Client: The target is the TAR DNA-binding protein 43 N-terminal domain-containing protein from Meloidogyne, possibly just one domain of it: MANDENGLHVVNEDEEIGDQFILVLDPTDNDPVEILLSKDQTLPISSLEHAFPGAHGLKYKNPSTGGKRIVSFDDNKKAFVAPSDGWGGKLFDVIFQPKVPPIVSVSSGEFF

The starting nanobody, numbered sequentially along its chain, is: EVQLVESGGGLVQAGGSLRLSCVASGIIVEDHFLAWYRQPPGNERDWVATIFYEHTRYADSVKGRFTVSRDNAKNTLYLQMNSLEPEDTATYYCWDQPSNIWGQGTLVTVSS

The two are predicted to dock like this:
């Protein structure tokens, strides 16, 4: 006897809570990282740095203009604050510290 | 050349359902960050849902009612809309983030 799942039962139970995270493109592969937001809807720089060592900033492509926008940073909270139109609908990229070329040498706790 | 063509819009009574399609060419939907947006009459375009690999996200106003999906073999993005409300009345657009290309839109009218 066939189980006729007519698709009448929509079971997106994980969607009831709403979005509490952002998607950040992993530059080393095509597997995006989900990074949870704090309850105040900010993204702590420490959360970004733990996922992406050397992270300095965050950007996304603005769907209205097609241009890149930098996410604002709150120095008091040490966190990125939501764009004026919210966190949703965006795929984020990390801005890394651009100054030092990679140097494959000492392991004394800093990468160059 | 990248093209996105939406279809499936129409007039439906409140509580009804529609499935929108977005047929893509010039891209491979499987590995692109894709989104549905909508523009209510006289208003700005609002984010509705995104899909990127296994990740789906929804605006709070549609959570639990709308489901985004894709069919990689048909290179097509879908939006299943259930329990439609008059406030869902809008022109619905699909958007390809890497190319910043929009479809022409498909009108959904939900009558009370």
């Amino acid at each position: 006897m066939a189980n006729d799942e007519n698709g009448l039962h929509v079971v997106n139970e994980d969607e009831e809570i709403g979005d509490q995270f952002i998607l950040v493109l992993d530059p080393t592969d095509n597997d995006p990282v989900e990074i949870l937001l704090s309850k105040d809807q900010t993204l702590p720089i420490s959360s970004l740095e733990h996922a992406f060592p050397g992270a300095h900033g965050l950007k996304y492509k603005n769907p209205s203009t097609g241009g890149k926008r930098i996410v604002s940073f709150d120095d008091n909270k040490k966190a990125f604050v939501a764009p004026s139109d919210g966190w949703g609908g965006k795929l984020f990229d990390v801005i890394f510290q651009p100054k030092v070329p990679p140097i494959v040498s000492v392991s004394s706790g800093e990468f160059f | 050349e990248v093209q996105l063509v939406e279809s499936g819009g129409g007039l439906v009574q409140a509580g009804g359902s529609l499935r929108l399609s977005c047929v893509a060419s010039g891209i491979i939907v499987e590995d692109h960050f894709l989104a549905w947006y909508r523009q209510p009459p006289g208003n700005e375009r609002d984010w509705v849902a995104t899909i990127f690999y296994e990740h789906t996200r929804y605006a709070d106003s549609v959570k639990g009612r709308f489901t985004v999906s894709r069919d990689n073999a048909k290179n097509t993005l879908y939006l299943q809309m259930n329990s439609l409300e008059p406030e869902d009345t809008a022109t619905y657009y699909c958007w390809d983030q890497p190319s910043n290309i929009w479809g022409q839109g498909t009108l959904v009218t939900v009558s009370s």

Consultant: Every structure and outcome here reflects a computed view of the interface, not a laboratory measurement.

Client: The first mutant is Tyr58Asn + Trp95Tyr. Binder Tyr58 in CDR2 has no steady target contact, while Trp95 in CDR3 rests against target Pro63. How does its binding stack up against the starting design?

Consultant: Far behind, in the prediction. No reliable bound arrangement emerges, so there are no new contacts to read, and this pair alone cannot show which swap is responsible.

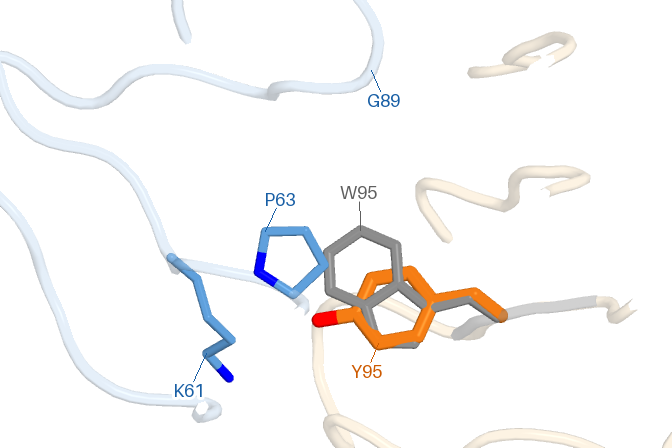
Trp95Tyr near target Lys61, Pro63 and Gly89, with the old side chain gray, the new one orange and target residues blue. These views use one predicted model apiece and draw its polar contacts as dashes; the text follows the consensus of the predictions, so the two can differ.

Client: Binder Phe33 in CDR1 lies against the target loop of Gly89, Lys90 and Leu91. Would Phe33Tyr disrupt binding?

Consultant: Yes, predicted binding is severely disrupted, and the nanobody cannot be placed with confidence. The added hydroxyl may be crowded, or buried without a hydrogen-bond partner.

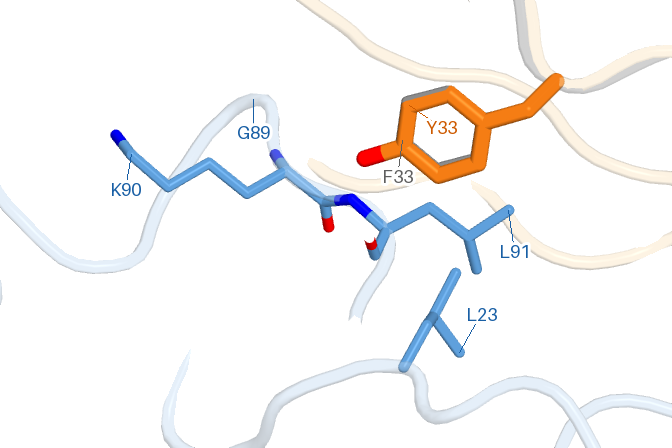
Phe33Tyr beside target Leu23, Gly89, Lys90 and Leu91.

Client: Binder Phe52 in CDR2 touches target Leu25, Pro32 and Leu91. What is the expected affinity change for Phe52Trp?

Consultant: A large predicted decrease, with no dependable complex. The larger indole ring may fit this hydrophobic patch less well than a phenyl ring.

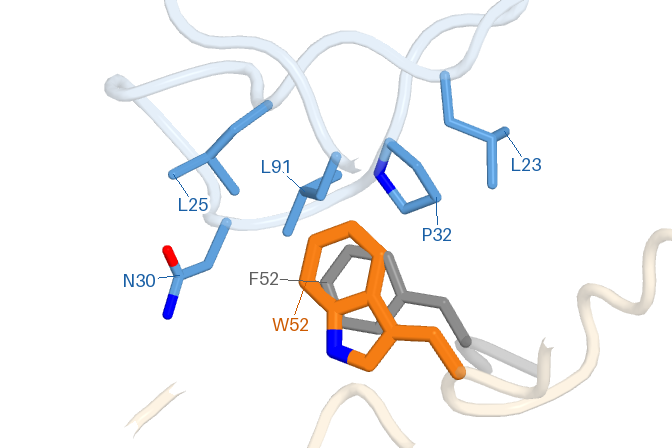
Phe52Trp among target Leu23, Leu25, Asn30, Pro32 and Leu91.

Client: How does Phe52Leu, on that same patch, compare with the incumbent, which is still the starting design?

Consultant: It is modelled far behind, and its placement is uncertain. Leucine keeps the hydrophobic character, so the reach and flat face of phenylalanine probably matter too.

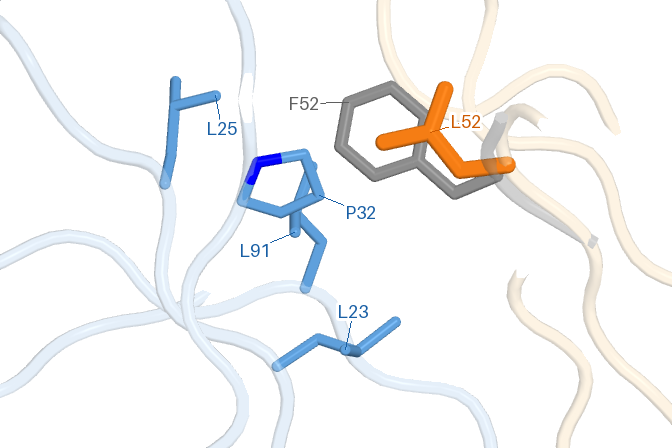
Phe52Leu with target Leu23, Leu25, Pro32 and Leu91.

Client: Binder Tyr53 in CDR2 only grazes target Asn30 and Pro32, and binder Asn100 in CDR3 sits against target Gly66. Would Tyr53Ile + Asn100Gln disrupt binding?

Consultant: Yes, badly, according to the prediction, which finds no convincing fit. Branching near the backbone at 53 or extra length at 100 could be responsible, but the two cannot be separated.

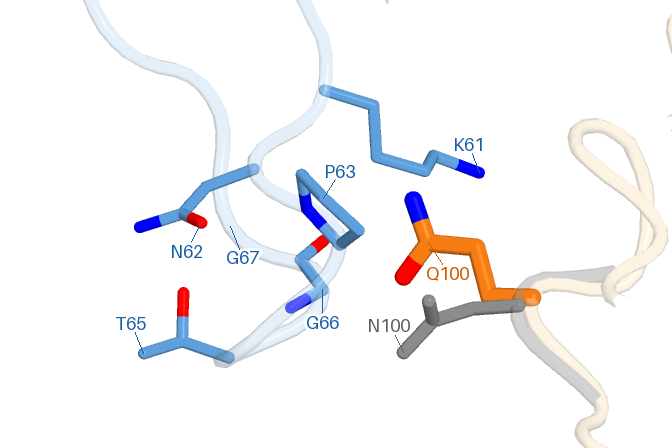
Asn100Gln near target Lys61, Pro63, Thr65 and Gly66.

Client: What affinity change is expected for Phe33Leu, which replaces the ring lying on target Gly89, Lys90 and Leu91?

Consultant: A predicted decrease, without a trustworthy bound structure. The smaller leucine probably covers less of that loop.

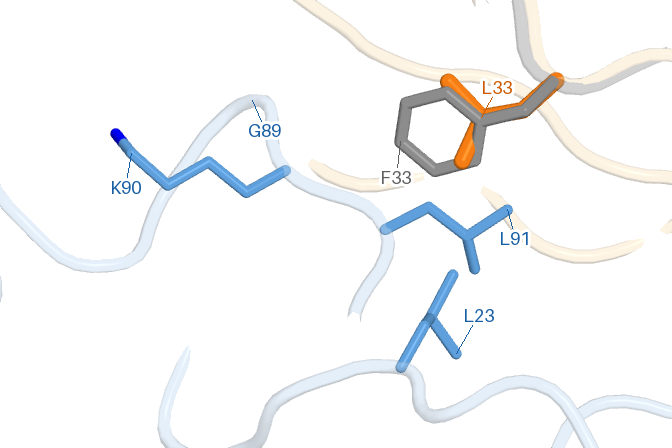
Phe33Leu beside target Leu23, Gly89, Lys90 and Leu91.

Client: Binder Thr50 in CDR2 just brushes target Gly89, while binder Phe52 meets target Leu25, Pro32 and Leu91. Where does Thr50Pro + Phe52Val stand against the incumbent?

Consultant: Far behind on computed binding, with no settled placement. Proline removes a backbone hydrogen-bond donor and may distort CDR2, while valine has much less reach than phenylalanine. Either could hurt.

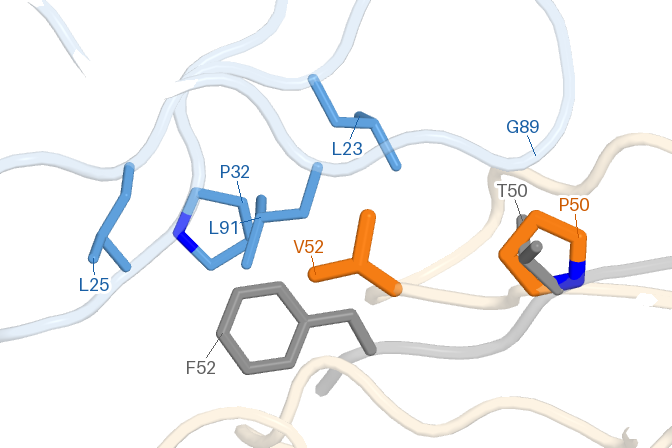
Thr50Pro + Phe52Val with target Leu25, Pro32, Gly89 and Leu91.

Client: Would Tyr53Arg disrupt binding, given the tyrosine's faint contact with target Asn30 and Pro32?

Consultant: No, it greatly enhances predicted binding, and this mutant becomes the incumbent. Binder Arg53 hydrogen-bonds to the backbone of target Asn30 and forms a salt bridge with target Asp31. A long, positive side chain apparently turns a marginal position into a polar anchor.

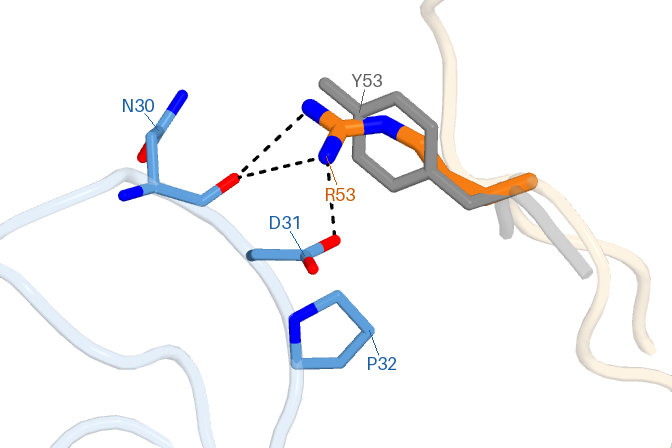
Tyr53Arg next to target Asn30, Asp31 and Pro32.

Client: With Arg53 carried forward, what is the expected affinity change for Phe33Tyr + Phe52Leu? The first ring covers target Gly89 and Lys90, the second target Leu25 and Pro32, and both touch target Leu91.

Consultant: A large computed decrease, with no credible complex. Each swap is also unfavorable alone in the starting design, and Arg53 evidently cannot rescue the pair.

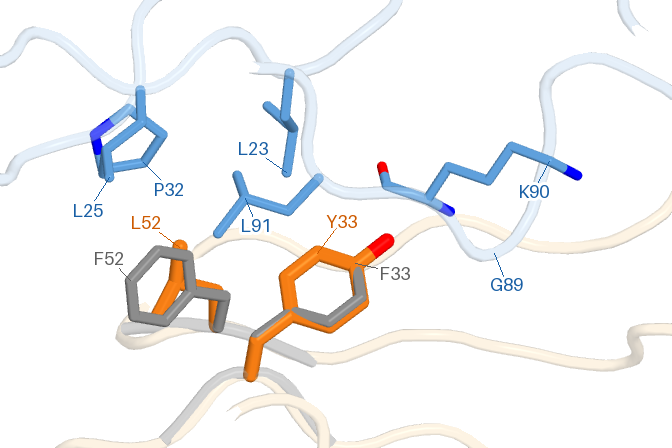
Phe33Tyr + Phe52Leu with target Leu25, Pro32, Gly89, Lys90 and Leu91.

Client: How does Phe33Val + Asn100Ser stack up? It shortens the side chains touching target Gly89 to Leu91 and target Gly66, respectively.

Consultant: It is predicted far behind the incumbent, and its bound position is unresolved. Valine plausibly leaves the target loop poorly covered, though the serine may contribute.

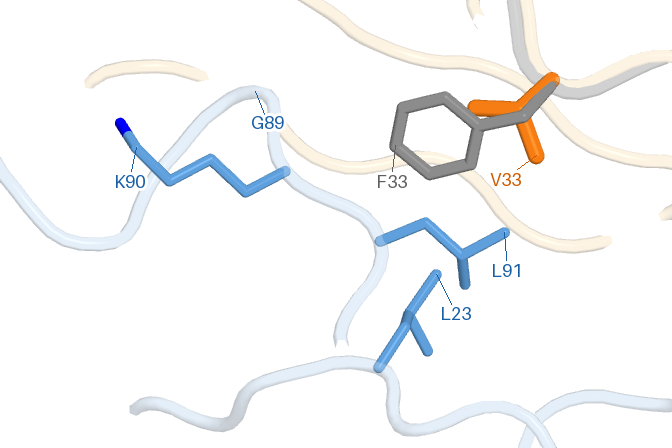
Phe33Val beside target Leu23, Gly89, Lys90 and Leu91.

Client: Would Phe33Leu disrupt binding now that Arg53 is present? The phenylalanine still spans target Gly89, Lys90 and Leu91.

Consultant: Yes, modelled binding falls far below the incumbent's. Binder Leu33 reaches only target Leu91, losing Gly89 and Lys90. That supports the idea that a broad ring is needed to lie along this loop, where glycine leaves the backbone exposed.

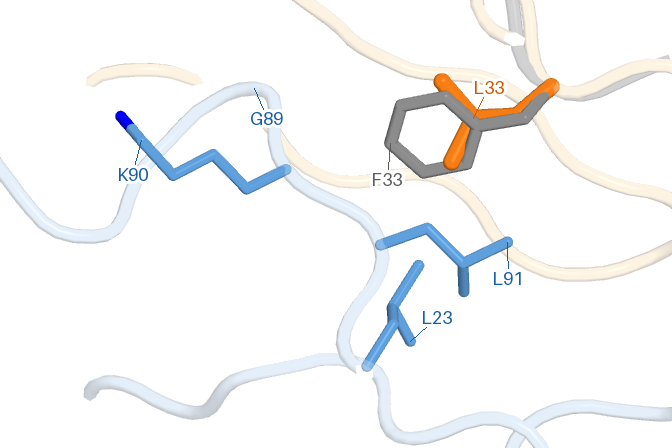
Phe33Leu with target Leu23, Gly89, Lys90 and Leu91.

Client: What affinity change is expected for Phe52Leu + Asn100Leu? The phenylalanine contacts target Leu25, Pro32 and Leu91, and the asparagine target Gly66.

Consultant: A large predicted decrease. Binder Leu100 keeps the contact with target Gly66, but binder Leu52 loses target Leu25. Hydrogen bonds also vanish from binder Arg53 to target Asn30, and from the backbones of binder Gln97 and Pro98 to target Lys61. Together the swaps seem to unsettle the wider interface.

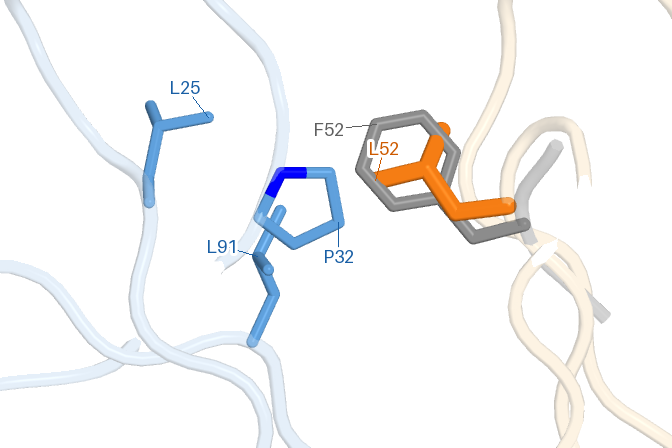
Phe52Leu facing target Leu25, Pro32 and Leu91.

Client: Binder Thr50 skims target Gly89. Binder Gln97 in CDR3 leans on target Lys61 and hydrogen-bonds to it through its own backbone. How does Thr50His + Gln97Tyr compare with the incumbent?

Consultant: Far behind in predicted binding, with no reliable arrangement to inspect. Both swaps introduce rings, so crowding is possible at either site.

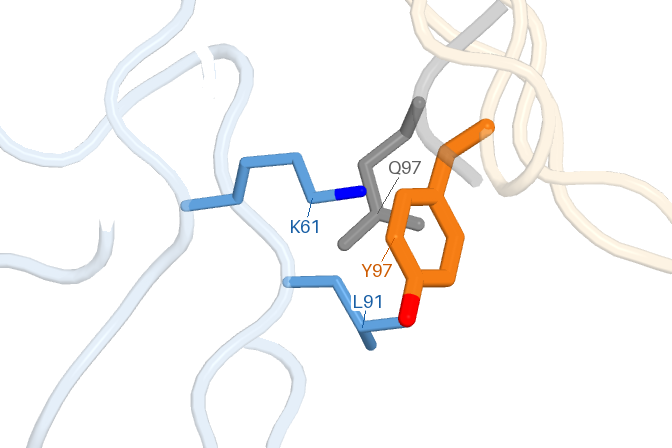
Gln97Tyr near target Lys61 and Leu91.

Client: Would Trp95Tyr alone disrupt binding, given that the tryptophan rests on target Pro63?

Consultant: No, predicted binding looks undisturbed, and the incumbent stays, keeping Trp95. The tyrosine also lies against target Pro63, consistent with proline's liking for aromatic faces. This casts suspicion on Tyr58Asn in the first mutant, although that design also lacks Arg53.

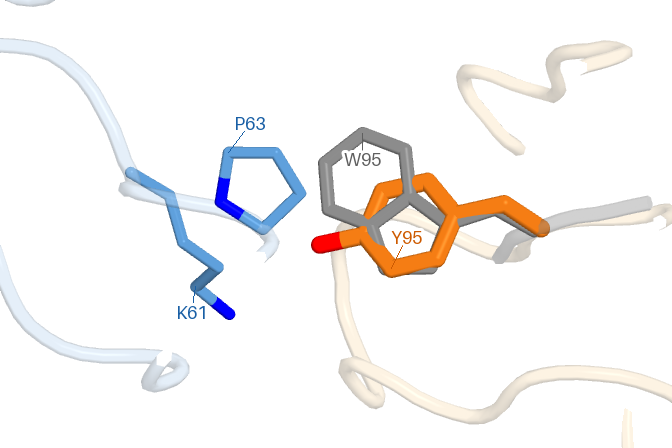
Trp95Tyr beside target Lys61 and Pro63.

Client: Binder Arg53 bonds to the backbone of target Asn30 and pairs with target Asp31. What is the expected affinity change for Arg53Phe?

Consultant: A large computed decrease. The nanobody sits differently, with Phe53 against target Gly89. Phenylalanine can make neither polar interaction, which suggests that those bonds help set the binder's orientation.

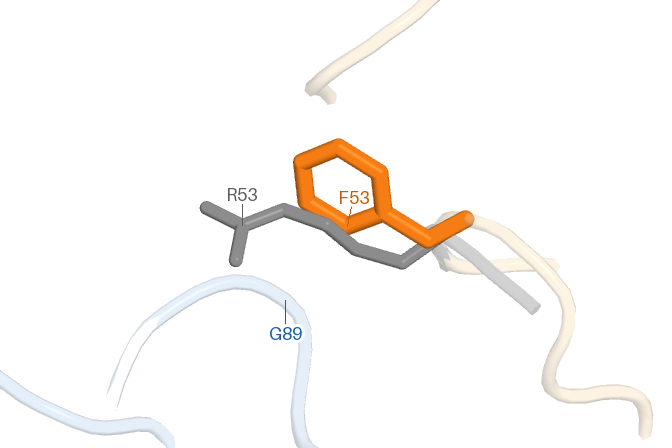
Arg53Phe with target Gly89, the old binder laid onto the new pose.

Client: Binder Arg57 in CDR2 touches target Phe21 and hydrogen-bonds to its backbone, while binder Gln97 has its contact and backbone bond with target Lys61. How does Arg57Gln + Gln97Glu stack up?

Consultant: Ahead in predicted binding, so it becomes the incumbent and both swaps carry forward. The old contacts survive, binder Gln57 adds target Leu23, and binder Glu97 adds target Leu91. Binder Lys63, in the framework, also gains a salt bridge with target Asp19. Neutral glutamine may sit more comfortably by the hydrophobic strand, and glutamate may complement target Lys61, although no salt bridge appears there. Neither swap can be credited alone.

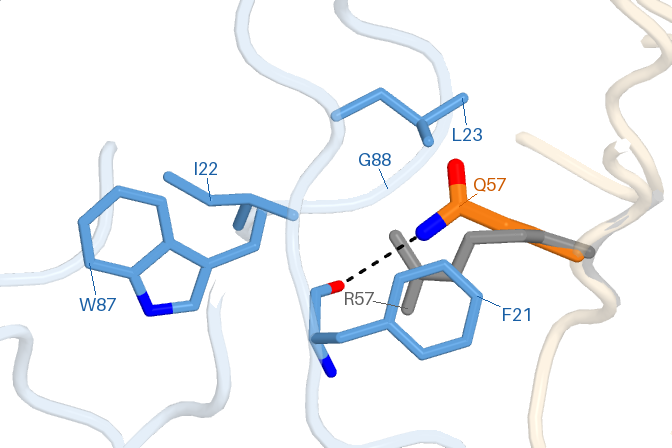
Arg57Gln near target Phe21, Ile22, Leu23, Trp87 and Gly88.

Client: Would Phe52Trp disrupt binding in this incumbent, where the phenylalanine still meets target Leu25, Pro32 and Leu91?

Consultant: Yes, binding is predicted to weaken. Tryptophan touches the same residues, so the local contacts do not explain the loss. The salt bridge from binder Lys63 to target Asp19 disappears, perhaps because the larger ring shifts the binder.

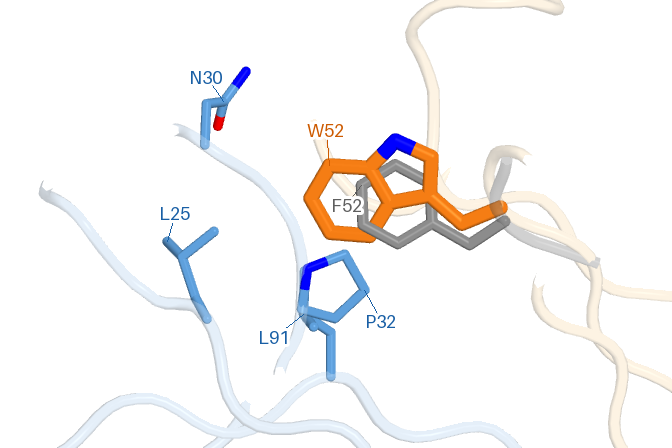
Phe52Trp with target Leu25, Asn30, Pro32 and Leu91.

Client: What affinity change is expected for Phe33Met + Asn100Asp? The ring lies along target Gly89, Lys90 and Leu91, and the asparagine against target Gly66.

Consultant: A predicted decrease. Binder Met33 keeps target Lys90 and Leu91 but loses Gly89, and binder Asp100 only grazes target Lys61, Pro63, Thr65 and Gly66. Binder Glu97 also stops packing against target Lys61. Looser fit at either swapped site could account for it.

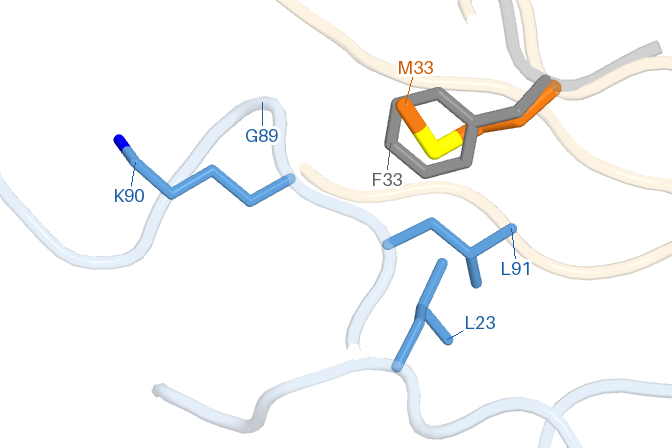
Phe33Met beside target Leu23, Gly89, Lys90 and Leu91.

Client: Which design comes out best overall?

Consultant: Tyr53Arg + Arg57Gln + Gln97Glu, which has a confidently modelled interface and is predicted to bind far better than the start: EVQLVESGGGLVQAGGSLRLSCVASGIIVEDHFLAWYRQPPGNERDWVATIFREHTQYADSVKGRFTVSRDNAKNTLYLQMNSLEPEDTATYYCWDEPSNIWGQGTLVTVSS

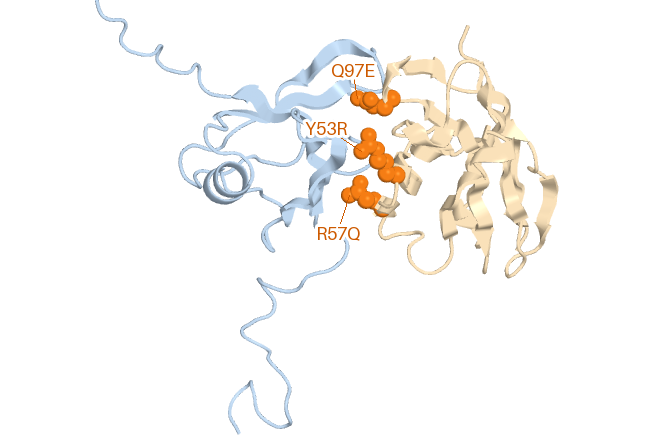
The whole final complex, with the target pale blue, the binder pale orange and the side chains from Tyr53Arg + Arg57Gln + Gln97Glu as orange spheres.

Client: So what does this target want from a binder?

Consultant: The predictions favor phenylalanine at binder positions 33 and 52, meeting at target Leu91, with one ring along the target's Gly89 loop and the other on its Leu25 and Pro32. They favor arginine at binder 53 to engage target Asn30 and Asp31. They also favor binder Gln57 and Glu97 as a pair, the first against target Phe21 and Leu23, the second against target Lys61 and Leu91.

Target Pro63 is met by binder aromatics Tyr37, Trp95 and Trp102, with tyrosine tolerated at 95. Binder Trp47 covers target Gly88 and Gly89, binder His55 bonds to target Glu34, and the backbone of binder Pro98 bonds to target Lys61. Of these positions, only 95 is tested by a swap.

The predictions argue against making either central phenylalanine larger, smaller or more polar, and against a hydrophobic residue at binder 53. Keeping binder Thr50, Tyr58 and Asn100 is prudent but less certain, because each changes only alongside another swap.